Mutations in an antibody Fv modelled against a biotin attachment protein

An arginine on an exposed strand, with glutamates and hydrophobic side chains nearby, marks the site this antibody Fv addresses on a biotin attachment protein (possibly one domain of it). All structures and outcomes are computed, and the judgments of binding reflect predicted interface quality without experimental support.

Target sequence: MAEYTVVLPQYGMGMQDGEIVRWLKQPGDVVNEGDTLVEVEAAKTTVEVPSPVSGTLTRIVAEVGETIDVRAPIAIIETA

Starting Fv: VH: QVQLVQSGSELKKPGASVKVSCKASGYTSTNYNMHWVRQAPGQGLEWMGWIKVATGKPTYADDFKGRFVFSLDTSVSTAYLQISSLKAEDTAVYYCARDARRTQDIGYWGQGTLVTVSS VL: DIVMTQSPLSLPVTPGEPASISCKSSQSLLDNNGVITYLAWYLQKPGQSPQLLIYWESKRVSGVPDRFSGSGSGTDFTLKISRVEAEDVGVYYCKQSILPHAFGQGTKLEIK

Backbone model:
């Protein structure tokens, strides 16, 4: 078993952070690559963060209402 | 504020079992792992493994697969370490420790529980 | 498994002088994105539980004095104390957080 660190991607030039609005997955959920994990608000725009890999979401690092820097960890996915 | 309070010291004979408790308070999230760390007298820290609080799934370091069992009772926010078939070499201080959610490194430690195994 | 090798194992220092502790990993500690280095430093003061000082190679925990700094290059990592104080006495451990996790052997810092 390996752990994959999901980070907040940069969605636009000049984006420095984003606020976690809503998680669509919970710890224990099986996710496929491309599934939306979380909605993030950046610069008055809500963006969806897709899972970069398939596996099991085992940990939410960034909880709703927190502001997270670009490239900081937001979740952990356990892969085979 | 996060607090981890462990059960008191134990004196055991070889072949017995022990169950160390670690009661967590000061937060309600399950988005962390509870680590167990051993320190034999005069020795360094050994990572024994962890249990994922959100799923209840344990992971053990190789030297701790077998006689060592991690478990949870989420109704009382308590993690447990059970050691069966105790040996003299199991004499150590056992720490529970919670990682910090945002950093994923151990940010909070219990006070340690001394387990002494002697004839 | 990743082996962590600390040096020196014993470090006597004069108060006010700098101290430097080395830690080497047998493999990379970078996360899958090449962004986070999973290397931390802990201090265990005499008679106490360990405490986290530095995480992600170089990030200081809030409340840790700025005389403590962490750095690294590849698999070589360093904890520096710019001016050692009496309260800094204890055993310093590096730790890597790639499964399975591992501590270094520890460096006992003492005032001479």
């Amino acid at each position: 078993m390996a752990e994959y660190t999901v980070v907040l991607p940069q969605y636009g030039m000049g984006m420095q952070d984003g606020e976690i609005v809503r998680w669509l997955k919970q710890p224990g959920d099986v996710v496929n690559e491309g599934d939306t994990l979380v909605e993030v608000e950046a610069a008055k725009t809500t963006v969806e963060v897709p899972s970069p890999v398939s596996g099991t979401l085992t940990r939410i690092v960034a909880e709703v209402g927190e502001t997270i820097d670009v490239r900081a960890p937001i979740a952990i996915i356990e892969t085979a | 504020q996060v607090q981890l309070v462990q059960s008191g010291s134990e004196l055991k004979k070889p072949g017995a079992s022990v169950k160390v408790s670690c009661k967590a308070s000061g937060y309600t999230s399950t988005n962390y792992n509870m680590h167990w760390v051993r320190q034999a007298p005069g020795q360094g820290l050994e990572w024994m493994g962890w249990i994922k609080v959100a799923t209840g799934k344990p992971t053990y370091a190789d030297d701790f697969k077998g006689r060592f069992v991690f478990s949870l009772d989420t109704s009382v926010s308590t993690a447990y370490l059970q050691i069966s078939s105790l040996k003299a070499e199991d004499t150590a201080v056992y720490y529970c420790a919670r990682d910090a959610r945002r950093t994923q490194d151990i940010g909070y430690w219990g006070q340690g529980t001394l387990v002494t195994v002697s004839s | 498994d990743i082996v962590m090798t600390q040096s020196p194992l014993s470090l006597p220092v004069t108060p006010g002088e700098p101290a430097s502790i080395s830690c080497k990993s047998s493999q990379s500690l970078l996360d899958n994105n090449g962004v986070i280095t999973y290397l931390a430093w802990y201090l265990q003061k005499p008679g106490q539980s360990p405490q986290l000082l530095i995480y992600w190679e170089s990030k200081r925990v809030s409340g840790v004095p700025d005389r403590f700094s962490g750095s690294g290059s590849g698999t070589d990592f360093t904890l520096k104390i710019s001016r050692v104080e009496a309260e800094d006495v204890g055993v310093y451990y590096c730790k890597q957080s790639i499964l399975p996790h591992a501590f270094g052997q520890g460096t006992k810092l003492e005032i001479k």

Binder residues carry HC or LC for the heavy or light chain, numbered sequentially along each; residues without a prefix belong to the target. Each round mutates the best design so far, called the reference. Initially, HC Asp99 pairs with that arginine, Arg59, while basic heavy-chain residues meet Glu3, Glu63, Glu66 and Glu78. The light chain touches the N-terminal strand and the loop around Pro73.

Round 1 makes HC Gln104Tyr in CDR-H3, and computed binding goes down sharply. The glutamine lies against Val61 and Ile76, whereas the tyrosine variant cannot be placed reliably on the target. The ring may be too bulky for this space.

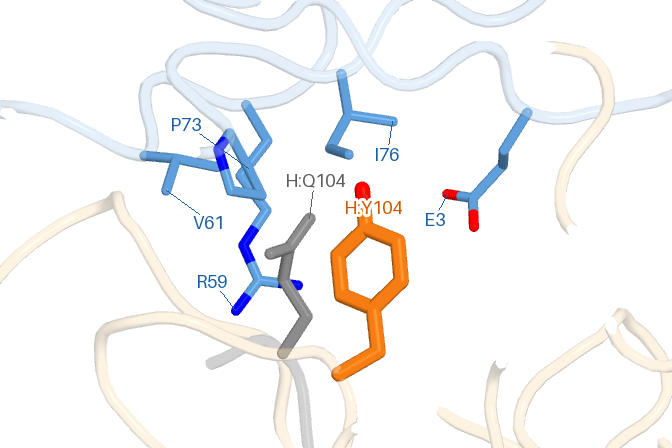
HC Gln104Tyr overlaid on the reference pose near Arg59, Val61, Pro73 and Ile76, with the old side chain gray, the new one orange and target residues blue. Each close-up shows one of several predicted models, with close polar atoms joined by dashes; the discussion ignores those that don't recur across predictions.

Round 2 combines HC Arg102Thr with LC Leu99Ala and ranks far lower. The arginine in CDR-H3 forms a salt bridge with Glu66, and the leucine in CDR-L3 touches Glu3. Both replacements are shorter, and threonine lacks the charge. No dependable pose emerges, and either loss could be responsible.

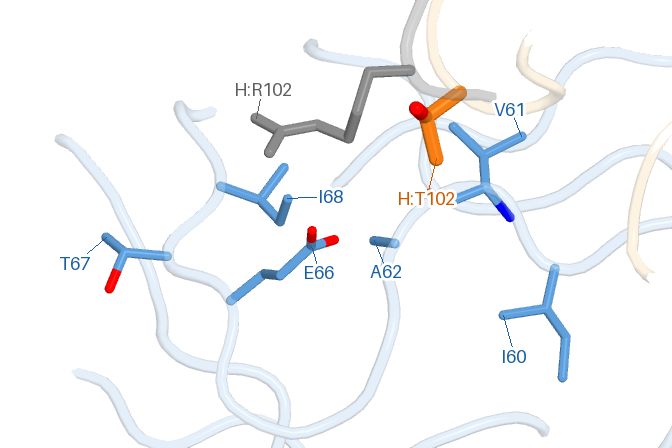
HC Arg102Thr overlaid on the reference pose near Val61, Glu66, Thr67 and Ile68.

In round 3, HC Arg102Thr with LC Leu99Lys is predicted to weaken binding greatly. Lysine could in principle pair with Glu3, but the pose is again uncertain. The shared loss of the Glu66 salt bridge is a plausible cause, although LC Leu99 also changes both times.

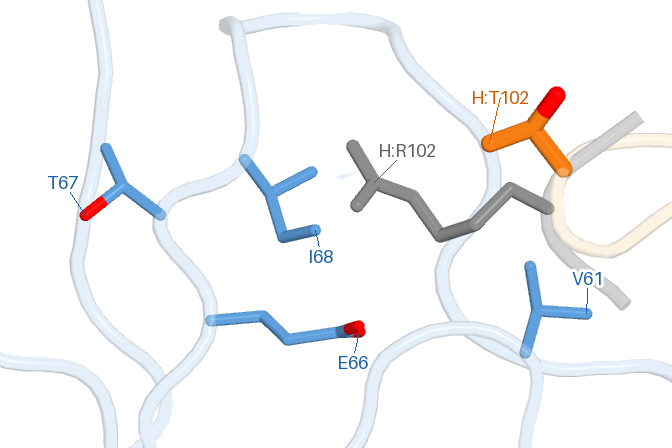
HC Arg102Thr from round 3 overlaid on the reference pose beside Glu66, Thr67 and Ile68.

With HC Gln104Leu and LC Ile36Leu in round 4, the modelled interaction gets stronger. HC Leu104 retains the contacts with Val61 and Ile76 and adds Pro73, while LC 36 in CDR-L1 touches Pro73 as before. A compact nonpolar side chain probably suits this hydrophobic patch better than an amide, though the mutations are not tested separately. Both enter the reference.

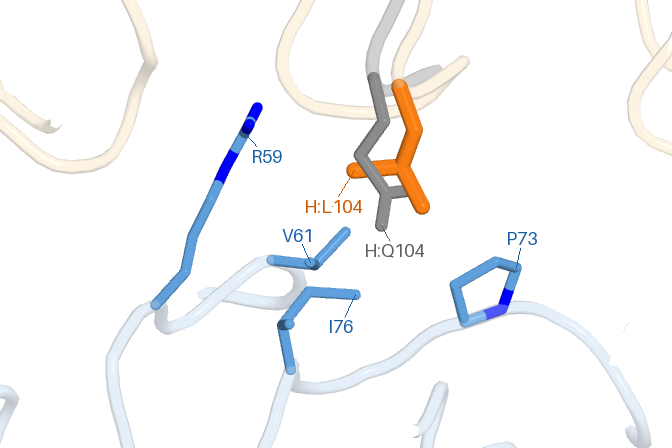
HC Gln104Leu among Arg59, Val61, Pro73 and Ile76.

Round 5 introduces HC Ala100Pro, which the calculation strongly disfavors. Either residue only grazes Arg59, so contacts do not explain the result. Proline restricts the backbone and may strain CDR-H3 between the charged HC Asp99 and HC Arg101.

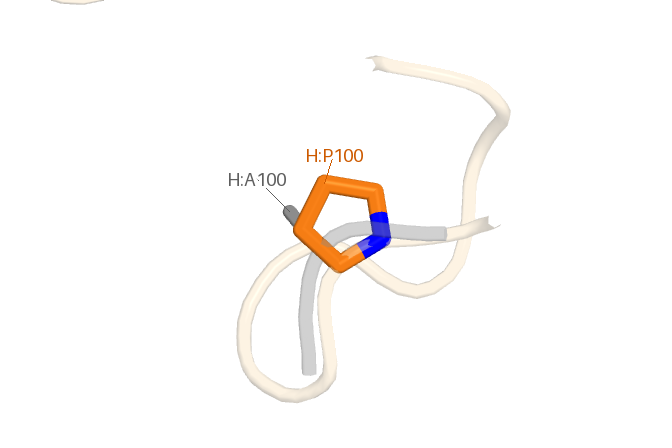
HC Ala100Pro, with no target residue near enough to be drawn.

Round 6 pairs HC Asp99Thr with LC Asn33Asp, and computed binding falls steeply. The first removes the charge that pairs with Arg59. The second acidifies a CDR-L1 residue that hydrogen-bonds to the Thr5 backbone and touches Val7, which may be unwelcome on an acidic target. The variant has no reliable pose, and the two effects cannot be separated.

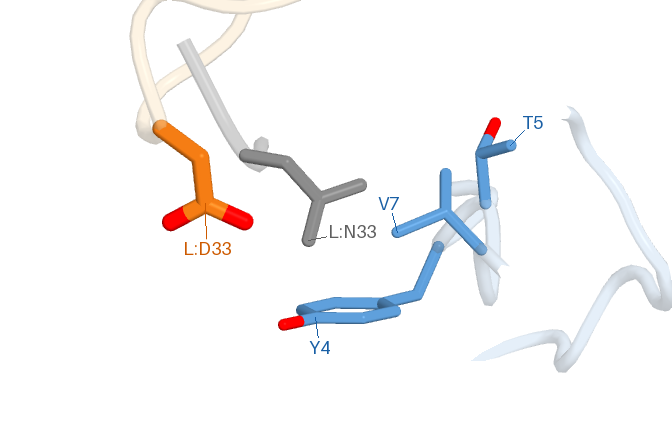
LC Asn33Asp overlaid on the reference pose near Tyr4, Thr5 and Val7.

HC Tyr32Asp and LC Tyr38Ser, in round 7, leave predicted binding about level. HC 32 in CDR-H1 stays at the fringe of Arg59, and the serine in CDR-L1 gives up the tyrosine's hydrogen bond to Thr5. Elsewhere, heavy-chain packing against Glu3, Thr58 and Ile60 is lost, while contacts form with Tyr4, Ile68 and the Glu3 backbone. These changes may offset each other. The reference is retained.

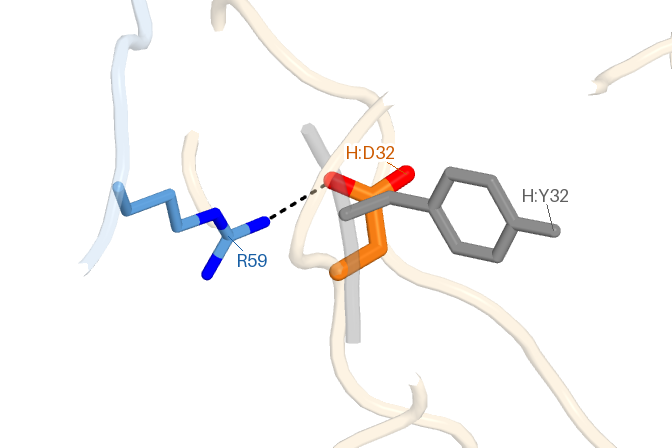
HC Tyr32Asp beside Arg59.

Round 8 tests HC Ser29Lys in CDR-H1, and the design ranks lower. The serine's hydrogen bond to Glu63 becomes a salt bridge, but packing against Pro27 and Ile60 disappears, as does one hydrogen bond to the Thr5 backbone, despite gains at Val7, Thr67 and Ile68. Glu63 already pairs with HC Arg101, so another long cation may add little while disturbing its neighbours.

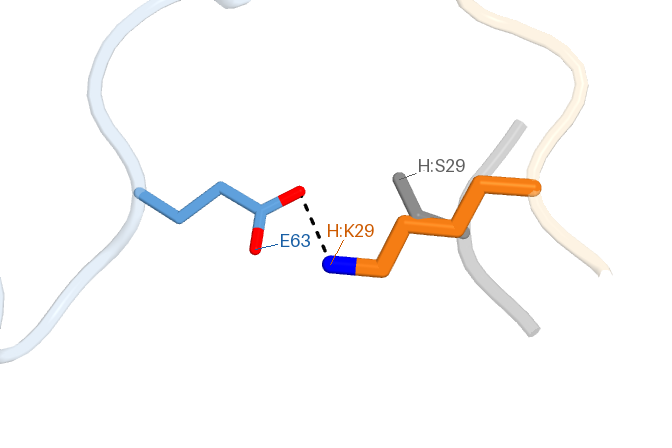
HC Ser29Lys beside Glu63.

HC Leu104Tyr, in round 9, makes the modelled interaction much weaker. The leucine's fit against Val61, Pro73 and Ile76 gives way to an uncertain pose. Together with round 1, this suggests that the patch has room for leucine but not for a phenol ring.

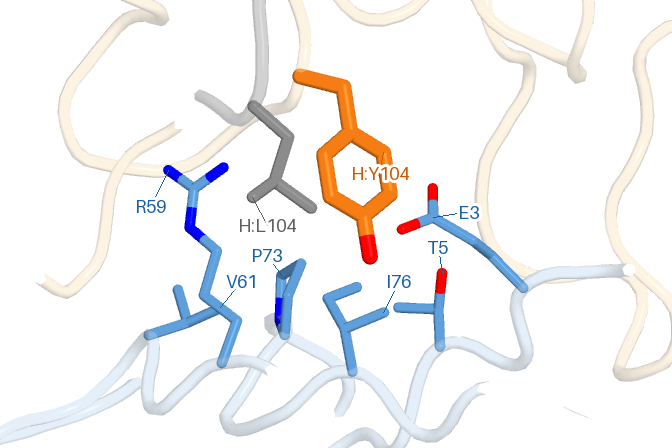
HC Leu104Tyr overlaid on the reference pose near Arg59, Val61, Pro73 and Ile76.

Round 10 makes HC Tyr32Phe and LC Leu99Arg, and computed binding goes down. Phenylalanine, like tyrosine, hardly reaches Arg59. The arginine loses the leucine's contact with Glu3 and finds no stable partner, despite its complementary charge. That loss is the more visible explanation, though it is not isolated.

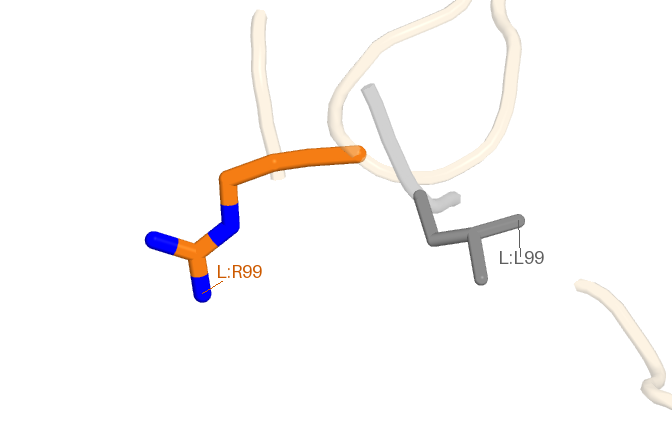
LC Leu99Arg, with the reference overlaid on the new pose and no target residue within drawing range.

Round 11 combines HC Thr55Ile with LC Leu36Ile and is predicted to strengthen binding substantially. In CDR-H2, threonine only brushes Gly28 and Thr58, whereas the larger, nonpolar isoleucine rests against Pro27 and Thr58. LC 36 regains its starting identity and still touches Pro73. In addition, HC Asn33 meets Arg59, and HC Arg102 reaches Ile68 and the Thr67 backbone. The new hydrophobic contact is a likely contributor, but the reversion may also help. Both mutations are carried forward.

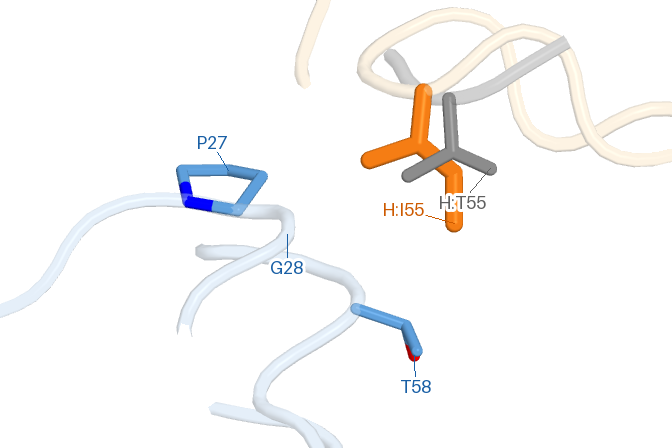
HC Thr55Ile beside Pro27, Gly28 and Thr58.

In round 12, LC Asn32Tyr in CDR-L1 is disfavored by the calculation. The ring keeps the contact with Tyr4 and adds Ala2, but neighbouring LC Asn33 trades Val7 for Tyr4. The extra bulk may displace the loop along the N-terminal strand.

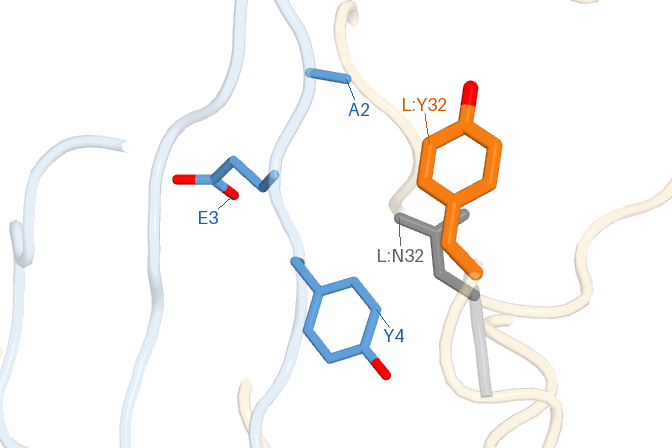
LC Asn32Tyr near Ala2, Glu3 and Tyr4.

With HC Lys52Asn in round 13, computed binding goes up. The CDR-H2 lysine forms a salt bridge with Glu3 and both touches and hydrogen-bonds to Thr58; asparagine instead bonds to the Thr58 backbone. HC Ile55 gains Gly28, while HC Arg101 loses a backbone hydrogen bond to Arg59. The shorter, neutral side chain may let CDR-H2 settle closer, outweighing the lost ion pair. This variant becomes the reference.

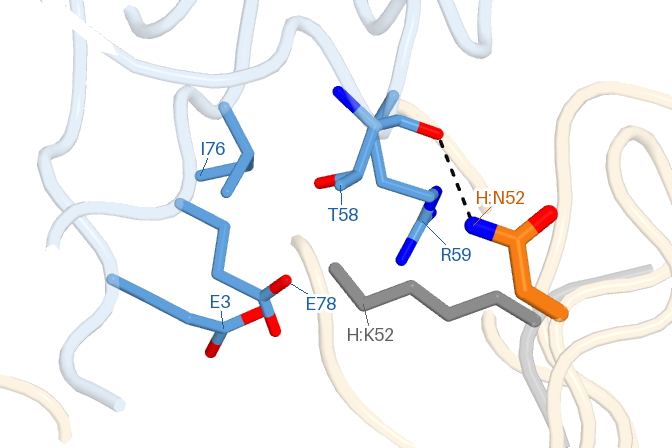
HC Lys52Asn among Glu3, Thr58, Arg59, Ile76 and Glu78.

Round 14 introduces HC Asn31Gln and LC Tyr38Ile, and the modelled interaction gets weaker. The longer CDR-H1 amide still touches Ile60 but hydrogen-bonds to its backbone instead of to Glu63. Isoleucine cannot replace the tyrosine's bond to Thr5, and packing by HC Asn33 on Arg59 and LC Asn32 on Thr5 also lapses. Since round 7 tolerates losing LC Tyr38, that bond alone may not explain the decline.

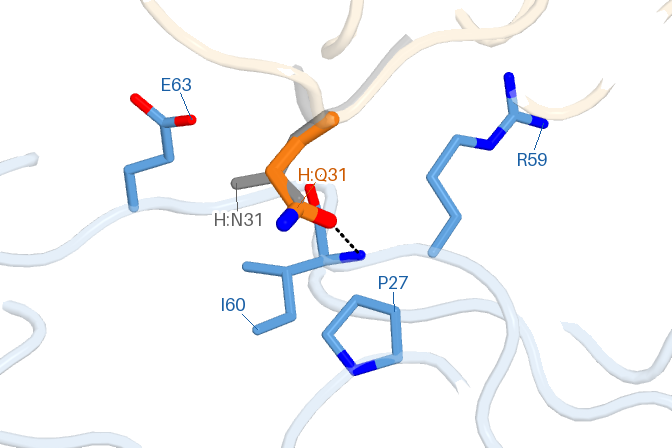
HC Asn31Gln near Pro27, Arg59, Ile60 and Glu63.

LC Asn32Tyr with LC Trp56Val, in round 15, ranks far lower. Here the asparagine touches Tyr4 and Thr5 and bonds to the Thr5 backbone, and the CDR-L2 tryptophan covers Pro73. Neither replacement holds a steady contact. The pose shifts, costing heavy-chain contacts with Arg59, Thr67 and Ile76. The drop exceeds that in round 12, suggesting that the tryptophan matters, although the references differ.

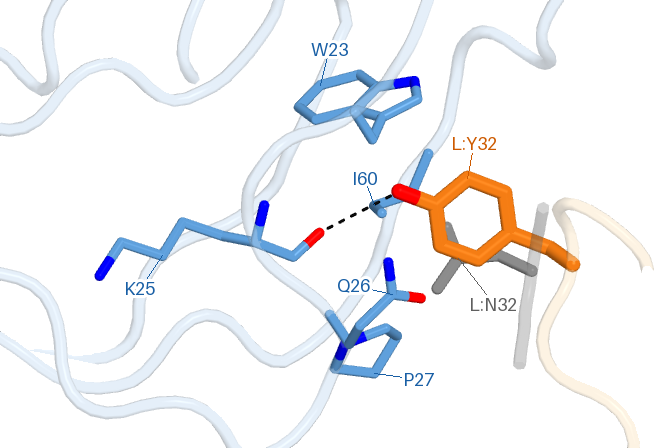
LC Asn32Tyr, with the reference overlaid on the new pose, near Trp23, Lys25, Gln26, Pro27 and Ile60.

The best design is that of round 13, which ranks far above the start and has a confidently predicted interface. It carries HC Lys52Asn, HC Thr55Ile and HC Gln104Leu.

Final Fv: VH: QVQLVQSGSELKKPGASVKVSCKASGYTSTNYNMHWVRQAPGQGLEWMGWINVAIGKPTYADDFKGRFVFSLDTSVSTAYLQISSLKAEDTAVYYCARDARRTLDIGYWGQGTLVTVSS VL: DIVMTQSPLSLPVTPGEPASISCKSSQSLLDNNGVITYLAWYLQKPGQSPQLLIYWESKRVSGVPDRFSGSGSGTDFTLKISRVEAEDVGVYYCKQSILPHAFGQGTKLEIK

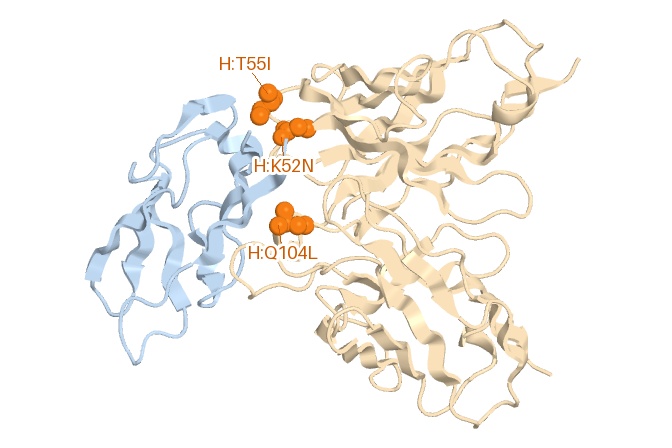
The final complex, with the target pale blue, the binder pale orange and side chains differing from the start as orange spheres.

For this target, the predictions favor aliphatic side chains on two patches: leucine at HC 104 against Val61, Pro73 and Ile76, and isoleucine at HC 55 against Pro27, Gly28 and Thr58. LC Ile36 and LC Trp56 also cover Pro73, and LC Leu99 lies against Glu3. The preferred design keeps HC Asp99 opposite Arg59, HC Arg101 and HC Arg102 at Glu63 and Glu66, and HC Lys57 at Glu78, though none of these charges is tested alone. Short polar residues suit HC 29 and HC 31 at Glu63, HC 52 at the Thr58 backbone, and LC 32 and LC 33 along Thr5. The calculations argue against tyrosine at HC 104 or LC 32, proline at HC 100, and long cations at HC 29, HC 52 or, less certainly, LC 99, even with a glutamate nearby.